Biochemist: The target is an HTH hxlR-type domain-containing protein from Actinomycetes.

Target sequence: MHTAGFRNDIGVDQVECDTVSLPYRIGDKWTAHVLRALSPRRRRFTELRAGLPPVTAKVLSETLRTMERDGTVARESFDENPPRVEYELTGQGRKVLALLDLCCEWARENLVET

Starting minibinder: SANRELMAFAPELLKGGDLKLIVRFLDAVERKGNIEELPDKPKERKEAFDKMSDQALRDVIAEIRALQ

Predicted structure:
């Protein structure tokens, strides 16, 4: 399938949709990656970072703070040494992911040649 | 049809990157489309969205564009 391999006109770090890439950005470039990584379950910061494309801890922390501020992610901190921090999608975060997935389904149907 | 309008609008909304506006769009879709909860699976979500009347979809799009 050639549609997934050529994204030069829309950028490689945009929203990924299995066999297509959307030419759109949600939040910053990490926001969609975080939404998808948290969809199955809550995750620790280190687990989340390890599952994403290469990203610094500073950049991921900033993305998560912005998402928390916007109400798409909830953060919980536990008393441990070192402290354990976990993240999960809120109901609003799941709605944003739902729109992303809807757009991906339409892209597959309308960007597929013939 | 409303599907053509929505297909043109959803990418516009995503390109803007405003998460709060995206949430408001989906809340309006659920309200105007009588959708209590979007299904978990992407194809089922698209099907639920496709059941909305053309006018309900136009109304939601107009509402969100007025906020921009």
């Amino acid at each position: 399938m050639h549609t997934a391999g050529f994204r030069n006109d829309i950028g490689v770090d945009q929203v990924e949709c299995d066999t297509v890439s959307l030419p759109y950005r949600i939040g910053d470039k990490w926001t969609a990656h975080v939404l998808r990584a948290l969809s199955p379950r809550r995750r620790r910061f280190t687990e989340l970072r390890a599952g994403l494309p290469p990203v610094t801890a500073k950049v991921l922390s900033e993305t998560l703070r912005t998402m928390e501020r916007d109400g798409t992610v909830a953060r919980e901190s536990f008393d441990e040494n070192p402290p354990r921090v976990e993240y999960e999608l809120t109901g609003q975060g799941r709605k944003v992911l739902a729109l992303l997935d809807l757009c991906c389904e339409w892209a597959r149907e309308n960007l597929v040649e013939t | 049809s409303a599907n053509r309008e929505l297909m043109a609008f959803a990418p516009e909304l995503l390109k803007g990157g405003d998460l709060k506006l995206i949430v408001r769009f989906l809340d309006a879709v659920e309200r105007k489309g009588n959708i209590e909860e979007l299904p978990d699976k992407p194809k089922e979500r698209k099907e639920a969205f496709d059941k909305m009347s053309d006018q309900a979809l136009r109304d939601v799009i107009a509402e969100i564009r007025a906020l921009q």

Structural biologist: All structures and binding effects here are computed, and none has been tested experimentally.

Biochemist: The first trial pairs A8L in the binder's first helix with E37S in a loop. What happens?

Structural biologist: The pair comes out ahead in the prediction, and both mutations are kept. Neither position touches the target steadily, before or after, so the effect may be indirect. Binder Pro11, Leu14 and Lys15 loosen from target Tyr24, while Pro11 gains target Cys103 and Leu14 gains target Leu100.

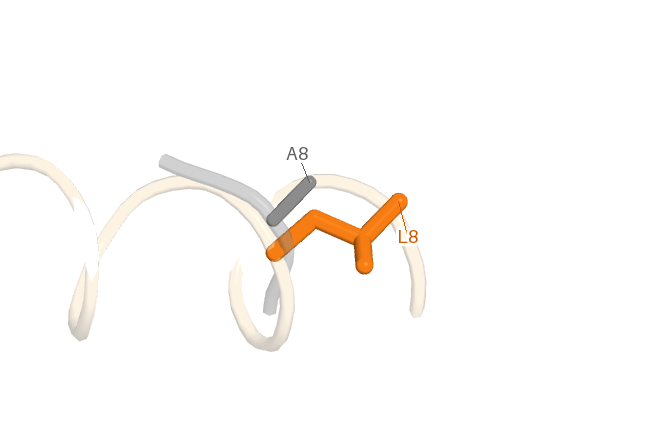
A8L, with no target residue near enough to draw; close-ups show old side chains in gray, new ones in orange and target residues in blue. The close-ups each come from a single predicted structure, whose polar contacts are dashed; a bond that most other predictions lack is treated as absent in the text.

Biochemist: What about N3L, near the start of the first helix?

Structural biologist: Computed binding goes down, so Asn3 stays. The leucine reaches target Trp106, where asparagine had no steady contact, but binder Pro11, Leu13 and Leu19 lose target Cys103, Leu99 and Ile26, respectively. An extra contact at the edge may not repay that rearrangement.

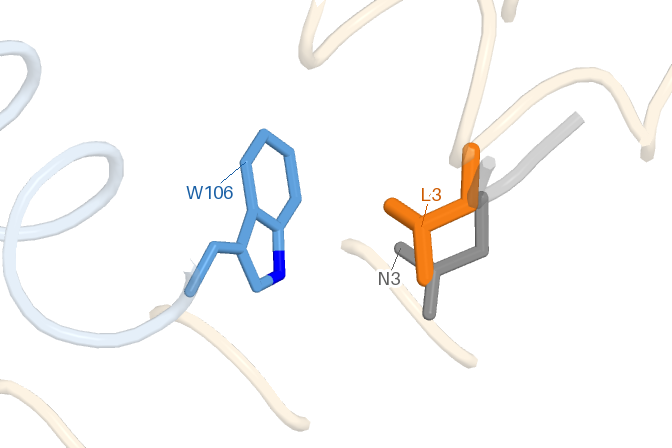
N3L beside target Trp106.

Biochemist: How does M7Y fare with L19D, in the second helix?

Structural biologist: Far behind in the prediction, with no reliable binding arrangement. Binder Met7 had rested on target Trp106, and Leu19 on target Ile26, Asp70 and Val96. Aspartate would put a negative charge beside Asp70 and two nonpolar side chains. That is a plausible cause, though the bulkier tyrosine could contribute.

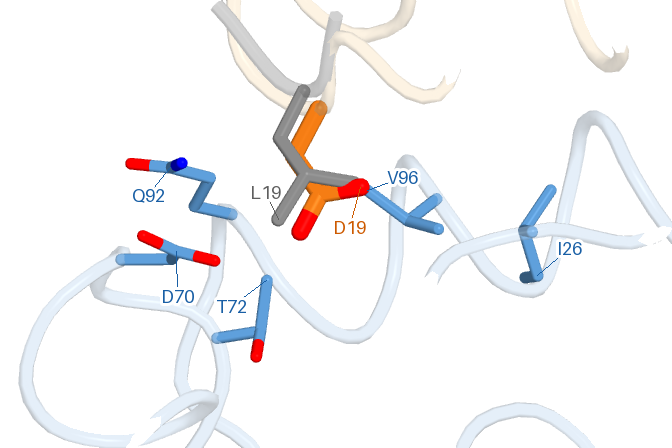
L19D with target Ile26, Asp70, Thr72, Gln92 and Val96.

Biochemist: And R24K in the second helix with K46L in the third?

Structural biologist: Predicted affinity falls. Binder position 24 has no steady target contact either way. Lys46 gives up a salt bridge to target Glu109, and the leucine lies against target Leu102, Glu105 and Trp106. The new packing may not make up for the lost charge pair, but neither mutation is tried alone.

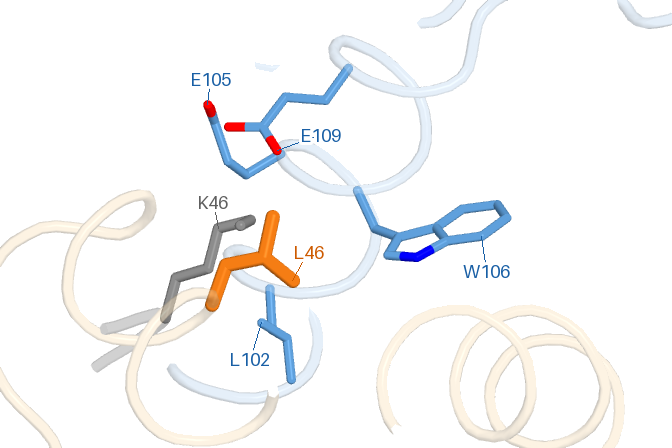
K46L with target Leu102, Glu105, Trp106 and Glu109.

Biochemist: Suppose the binder takes K15E and P42I, at the start of the third helix.

Structural biologist: Computed binding drops sharply, and the binder cannot be placed with confidence. Its Lys15 had only grazed target Tyr24 and Arg25, while Pro42 sat against target Asp101. Proline often suits the start of a helix, so replacing it might disturb the local shape. The contacts alone don't explain so large a loss.

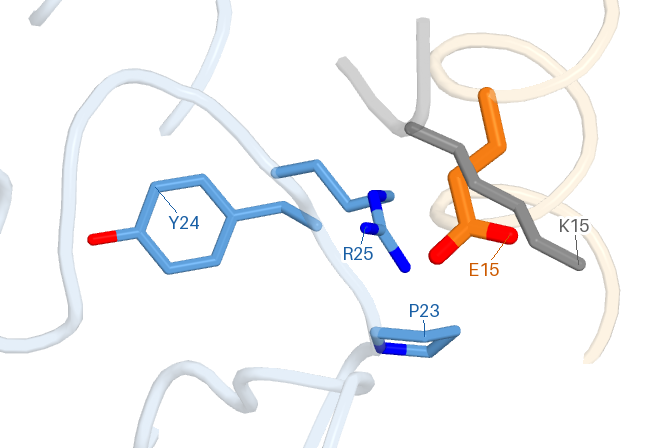
K15E, overlaid on the earlier design's pose, with target Pro23, Tyr24 and Arg25.

Biochemist: What do L14K and L19Q do together?

Structural biologist: Predicted affinity falls steeply, leaving no dependable model of the complex. Binder Leu14 had nestled against target Leu99, Leu100 and Cys103, and Leu19 against target Ile26, Asp70 and Val96. Charged or polar groups are costly to bury on such largely nonpolar surfaces, so either mutation could be responsible.

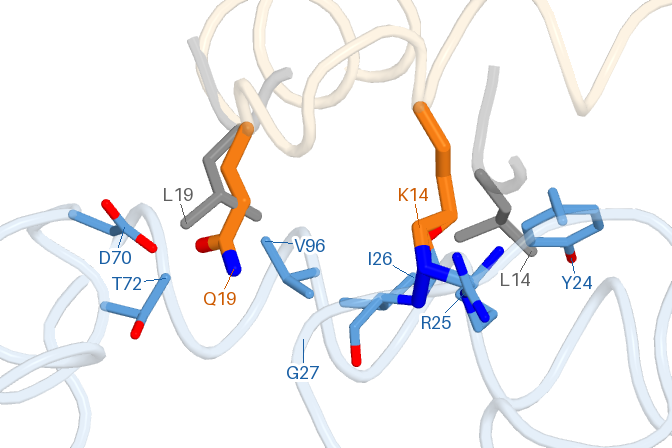
L14K and L19Q with target Tyr24, Arg25, Ile26, Gly27, Asp70, Thr72 and Val96.

Biochemist: How about two aromatic rings in the first helix, M7F and L14F?

Structural biologist: That design comes out behind in the prediction. Binder Phe7 keeps target Trp106 and adds Ala107. Phe14 keeps target Leu99 but exchanges Leu100 and Cys103 for Tyr24 and Ile26. The whole binder shifts, suggesting that the rings don't fit the space their predecessors occupied.

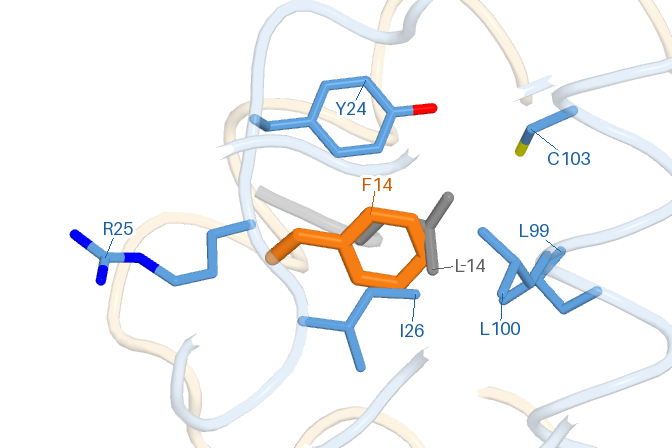
L14F with target Tyr24, Arg25, Ile26, Leu99, Leu100 and Cys103.

Biochemist: What follows from K15D with I22Y?

Structural biologist: Computed binding goes down a long way, and no convincing placement emerges. Binder Ile22 had fitted against target Ile26, Val96 and Leu99, where a large ring with a hydroxyl may be hard to accommodate. However, this is also another acid replacing the lightly engaged Lys15, so the blame is uncertain.

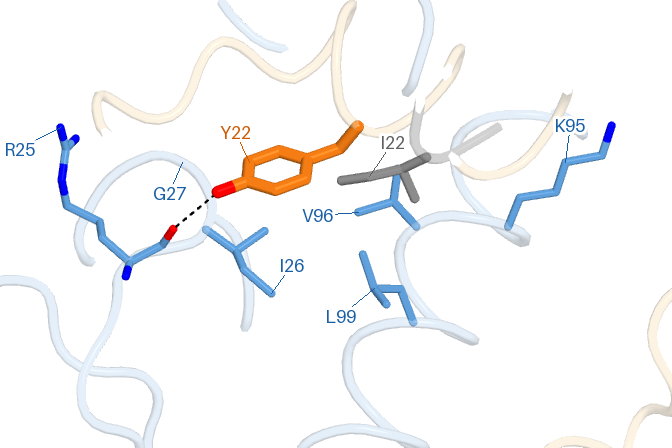
I22Y with target Arg25, Ile26, Gly27, Lys95, Val96 and Leu99.

Biochemist: And L26A alone, in the second helix?

Structural biologist: Predicted affinity falls, and the binder's position becomes uncertain. Its Leu26 had leaned on target Lys95, whose long carbon chain offers a nonpolar surface. Alanine is probably too short to cover it.

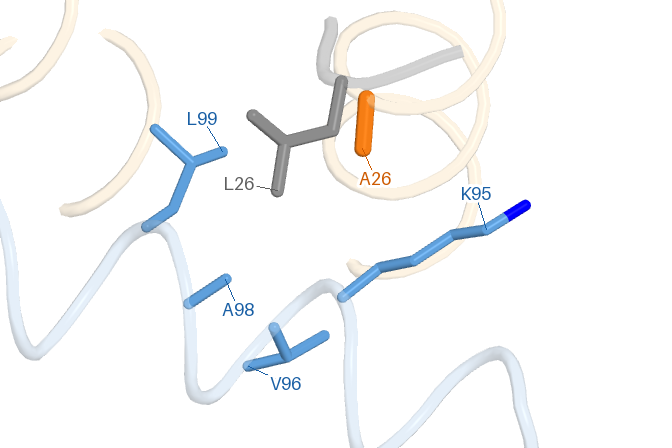
L26A with target Lys95, Val96, Ala98 and Leu99.

Biochemist: What about P42S with R45M, both in the third helix?

Structural biologist: They come out far behind in the prediction, without a trustworthy complex. Binder Pro42 had touched target Asp101, while Arg45 lay against target Ala98 and formed a salt bridge with Asp101. Both the proline's rigidity and the charge pair disappear, and this trial cannot separate them. The best design so far still carries only A8L and E37S.

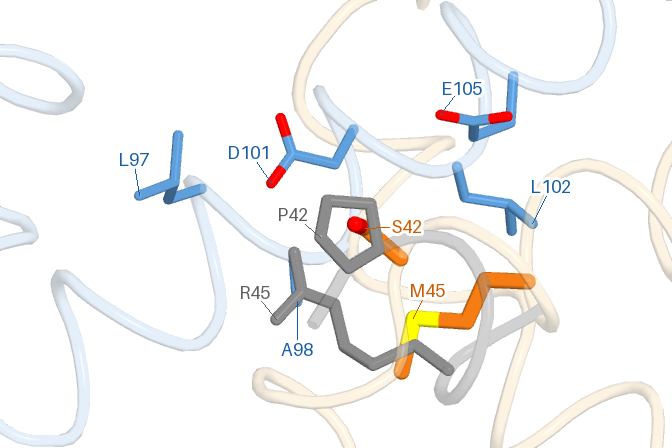
R45M and P42S, overlaid on the earlier design's pose, with target Leu97, Ala98, Asp101, Leu102 and Glu105.

Biochemist: Now L6F, P11I and G16S in the first helix, with V60I in the fourth?

Structural biologist: Computed binding goes up, and all four are carried forward. Binder Ile11 keeps the proline's contact with target Cys103 and adds Trp106, while Met7 gains target Leu102 and Cys103. Phe6 loses the leucine's contact with target Leu102, and positions 16 and 60 have no steady partner before or after. Isoleucine may fill the nonpolar surface better and regularize the helix, but the credit belongs to the group.

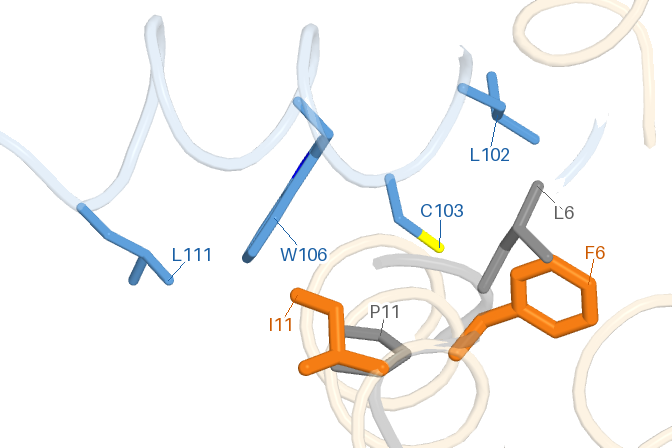
P11I and L6F with target Leu102, Cys103, Trp106 and Leu111.

Biochemist: From there, what do M7F, A10I, I11P and L14F give?

Structural biologist: A large fall in predicted affinity. Binder Ile10 meets target Leu99 and Cys103 more fully than alanine did, but Phe7 and Phe14 both lose Cys103. The restored Pro11 leaves target Cys103 and Trp106 for Tyr24, and binder Glu30 loses its salt bridge to target Lys95. As with the earlier phenylalanine pair, the first helix seems to sit less well.

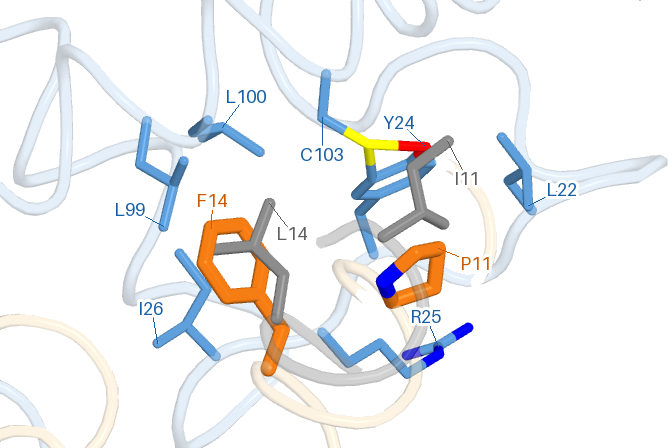
L14F and I11P with target Leu22, Tyr24, Arg25, Ile26, Leu99, Leu100 and Cys103.

Biochemist: What does R45M do by itself?

Structural biologist: Predicted affinity rises strongly, making this the best design so far. In the preceding design, binder Arg45 only brushed target Ala98, Asp101 and Leu102. Methionine settles against target Lys95, Ala98, Leu99 and Leu102, a patch that appears to suit a flexible, uncharged chain. Binder Gly17 also gains a backbone hydrogen bond to target Gly27, though Asp27 loses its salt bridge to target Lys95.

The earlier loss with R45M may therefore reflect P42S, or a background in which Arg45 still paired with target Asp101.

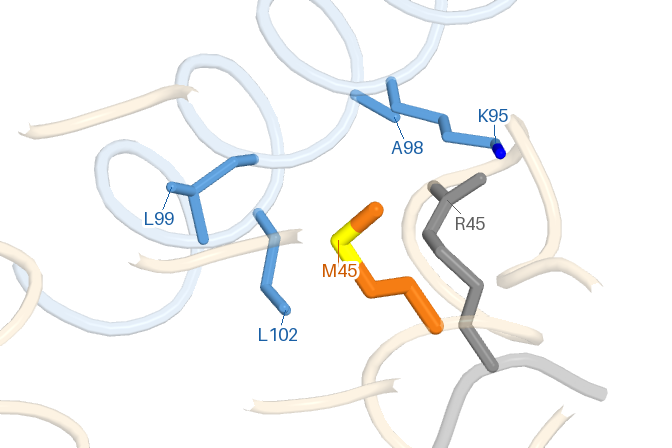
R45M, with the old binder overlaid on the new pose, beside target Lys95, Ala98, Leu99 and Leu102.

Biochemist: And S16Q, at the end of the first helix?

Structural biologist: Computed binding is about the same, so Ser16 stays. The serine just skims target Arg25 and the glutamine finds no steady partner, so this side chain probably contributes little.

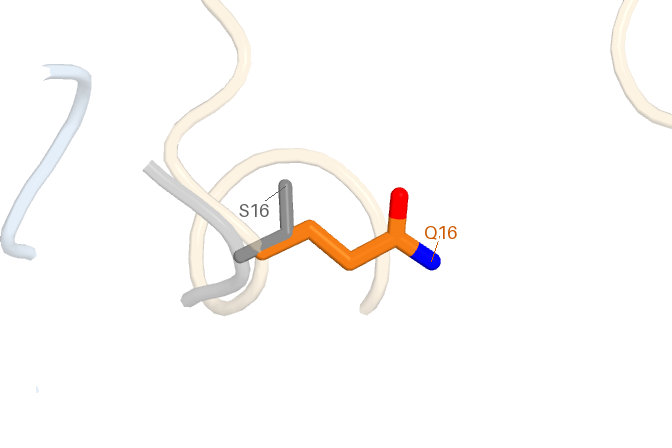
S16Q, with no target residue near enough to draw.

Biochemist: How does the combination M7L, K20R, K41D and R58L fare?

Structural biologist: It comes out level in the prediction and isn't kept. Binder Leu7 holds target Trp106 but loses Leu102. Arg20 forms a salt bridge with target Asp70, which lysine hardly reached, yet also approaches the like-charged target Arg69, so those effects may cancel. Binder position 41 still only grazes target Ala98, and 58 remains out of contact.

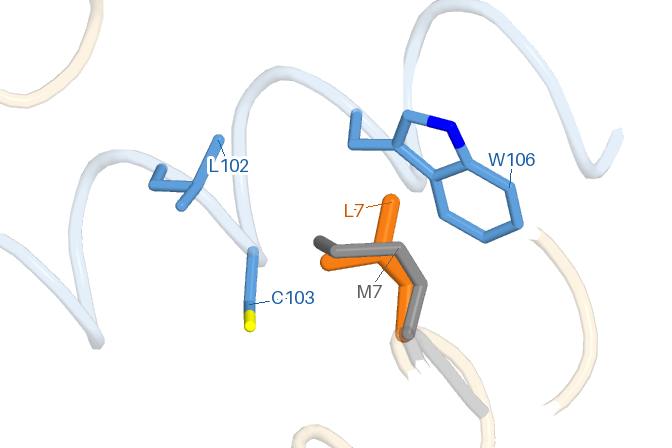
M7L with target Leu102, Cys103 and Trp106.

Biochemist: What about A10R, F25M, L26M and S37A?

Structural biologist: Computed binding goes down. Binder Arg10 reaches target Leu99, but brings a charge to a nonpolar spot. Met25 scarcely touches Leu99, which phenylalanine covered, and Met26 loses it while keeping target Lys95 and Val96. Ala37 cannot make the hydrogen bond that Ser37 now forms with target Lys95. Several small losses may add up.

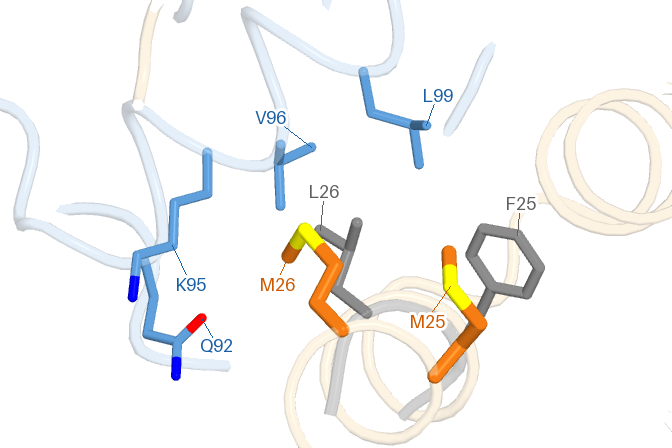
L26M and F25M with target Gln92, Lys95, Val96 and Leu99.

Biochemist: And F25W alone?

Structural biologist: Predicted affinity holds roughly steady, and Phe25 stays. Either ring rests on target Leu99. With tryptophan, binder Ile22, Val23 and Leu26 lose target Ile26, Gln92 and Leu99, respectively, so the extra bulk seems tolerated without adding anything.

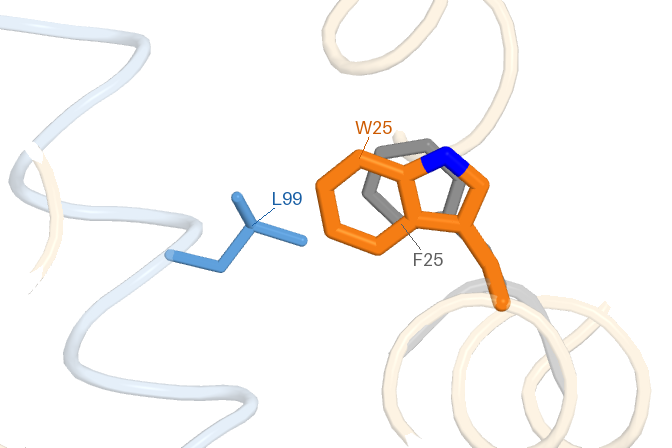
F25W beside target Leu99.

Biochemist: What does M7I do?

Structural biologist: Computed binding is essentially unchanged, and Met7 is retained. Isoleucine keeps target Trp106 but loses Leu102, and binder Gly17 loses its backbone hydrogen bond to target Gly27. As with leucine, an aliphatic side chain against Trp106 appears sufficient.

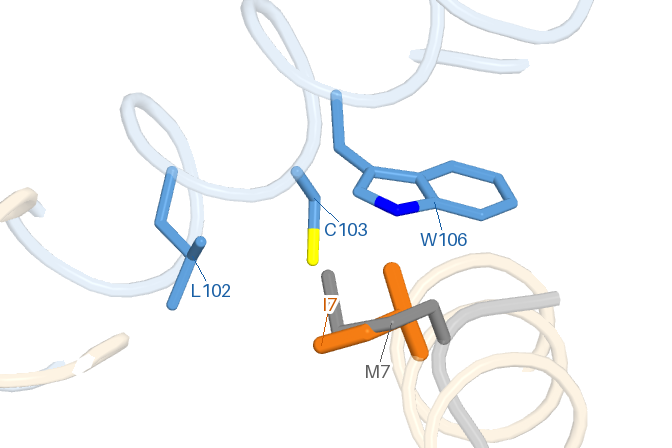
M7I with target Leu102, Cys103 and Trp106.

Biochemist: Which design is best overall?

Structural biologist: The one carrying L6F, A8L, P11I, G16S, E37S, R45M and V60I. It comes out far ahead of the start in the prediction, with a confidently modeled interface.

Its sequence: SANREFMLFAIELLKSGDLKLIVRFLDAVERKGNIESLPDKPKEMKEAFDKMSDQALRDIIAEIRALQ

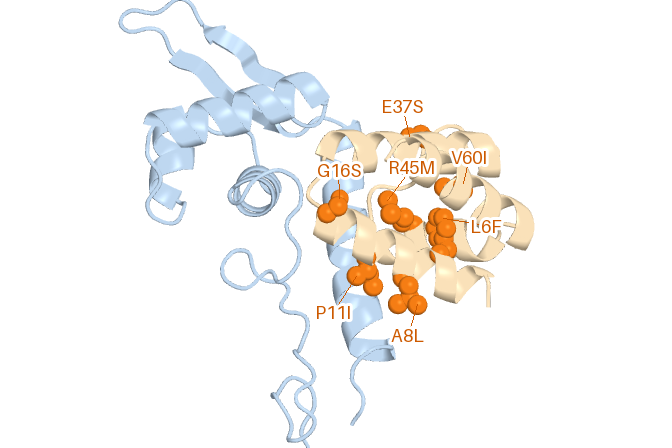
The final complex, with the target in pale blue, the binder in pale orange and side chains that differ from the start as orange spheres.

Biochemist: So what does this target want from a binder?

Structural biologist: The predictions favor nonpolar coverage of the target helix running from Lys95 to Trp106. Binder Met7, Leu8 and Ile11 gather around target Trp106, while Leu14 covers target Ile26, Leu99, Leu100 and Cys103. Aliphatic side chains suit these positions. In the binder's second helix, Leu19, Ile22 and Leu26 surround target Val96, and an aromatic ring at 25 covers target Leu99. The clearest single gain is methionine at binder position 45, against target Ala98, Leu99 and Leu102, with Pro42 and Phe49 packing nearby.

Polar contacts are favored at the rim, where binder Glu30 and Ser37 engage target Lys95 and the Gly17 backbone meets target Arg25 and Gly27.

The predictions argue against shortening binder Leu26 to alanine or putting leucine at 3. More tentatively, since these mutations came in combinations, they disfavor polar or charged residues at 14 and 19, aromatic rings at 7, 14 and 22, acids at 15, and replacing Pro42.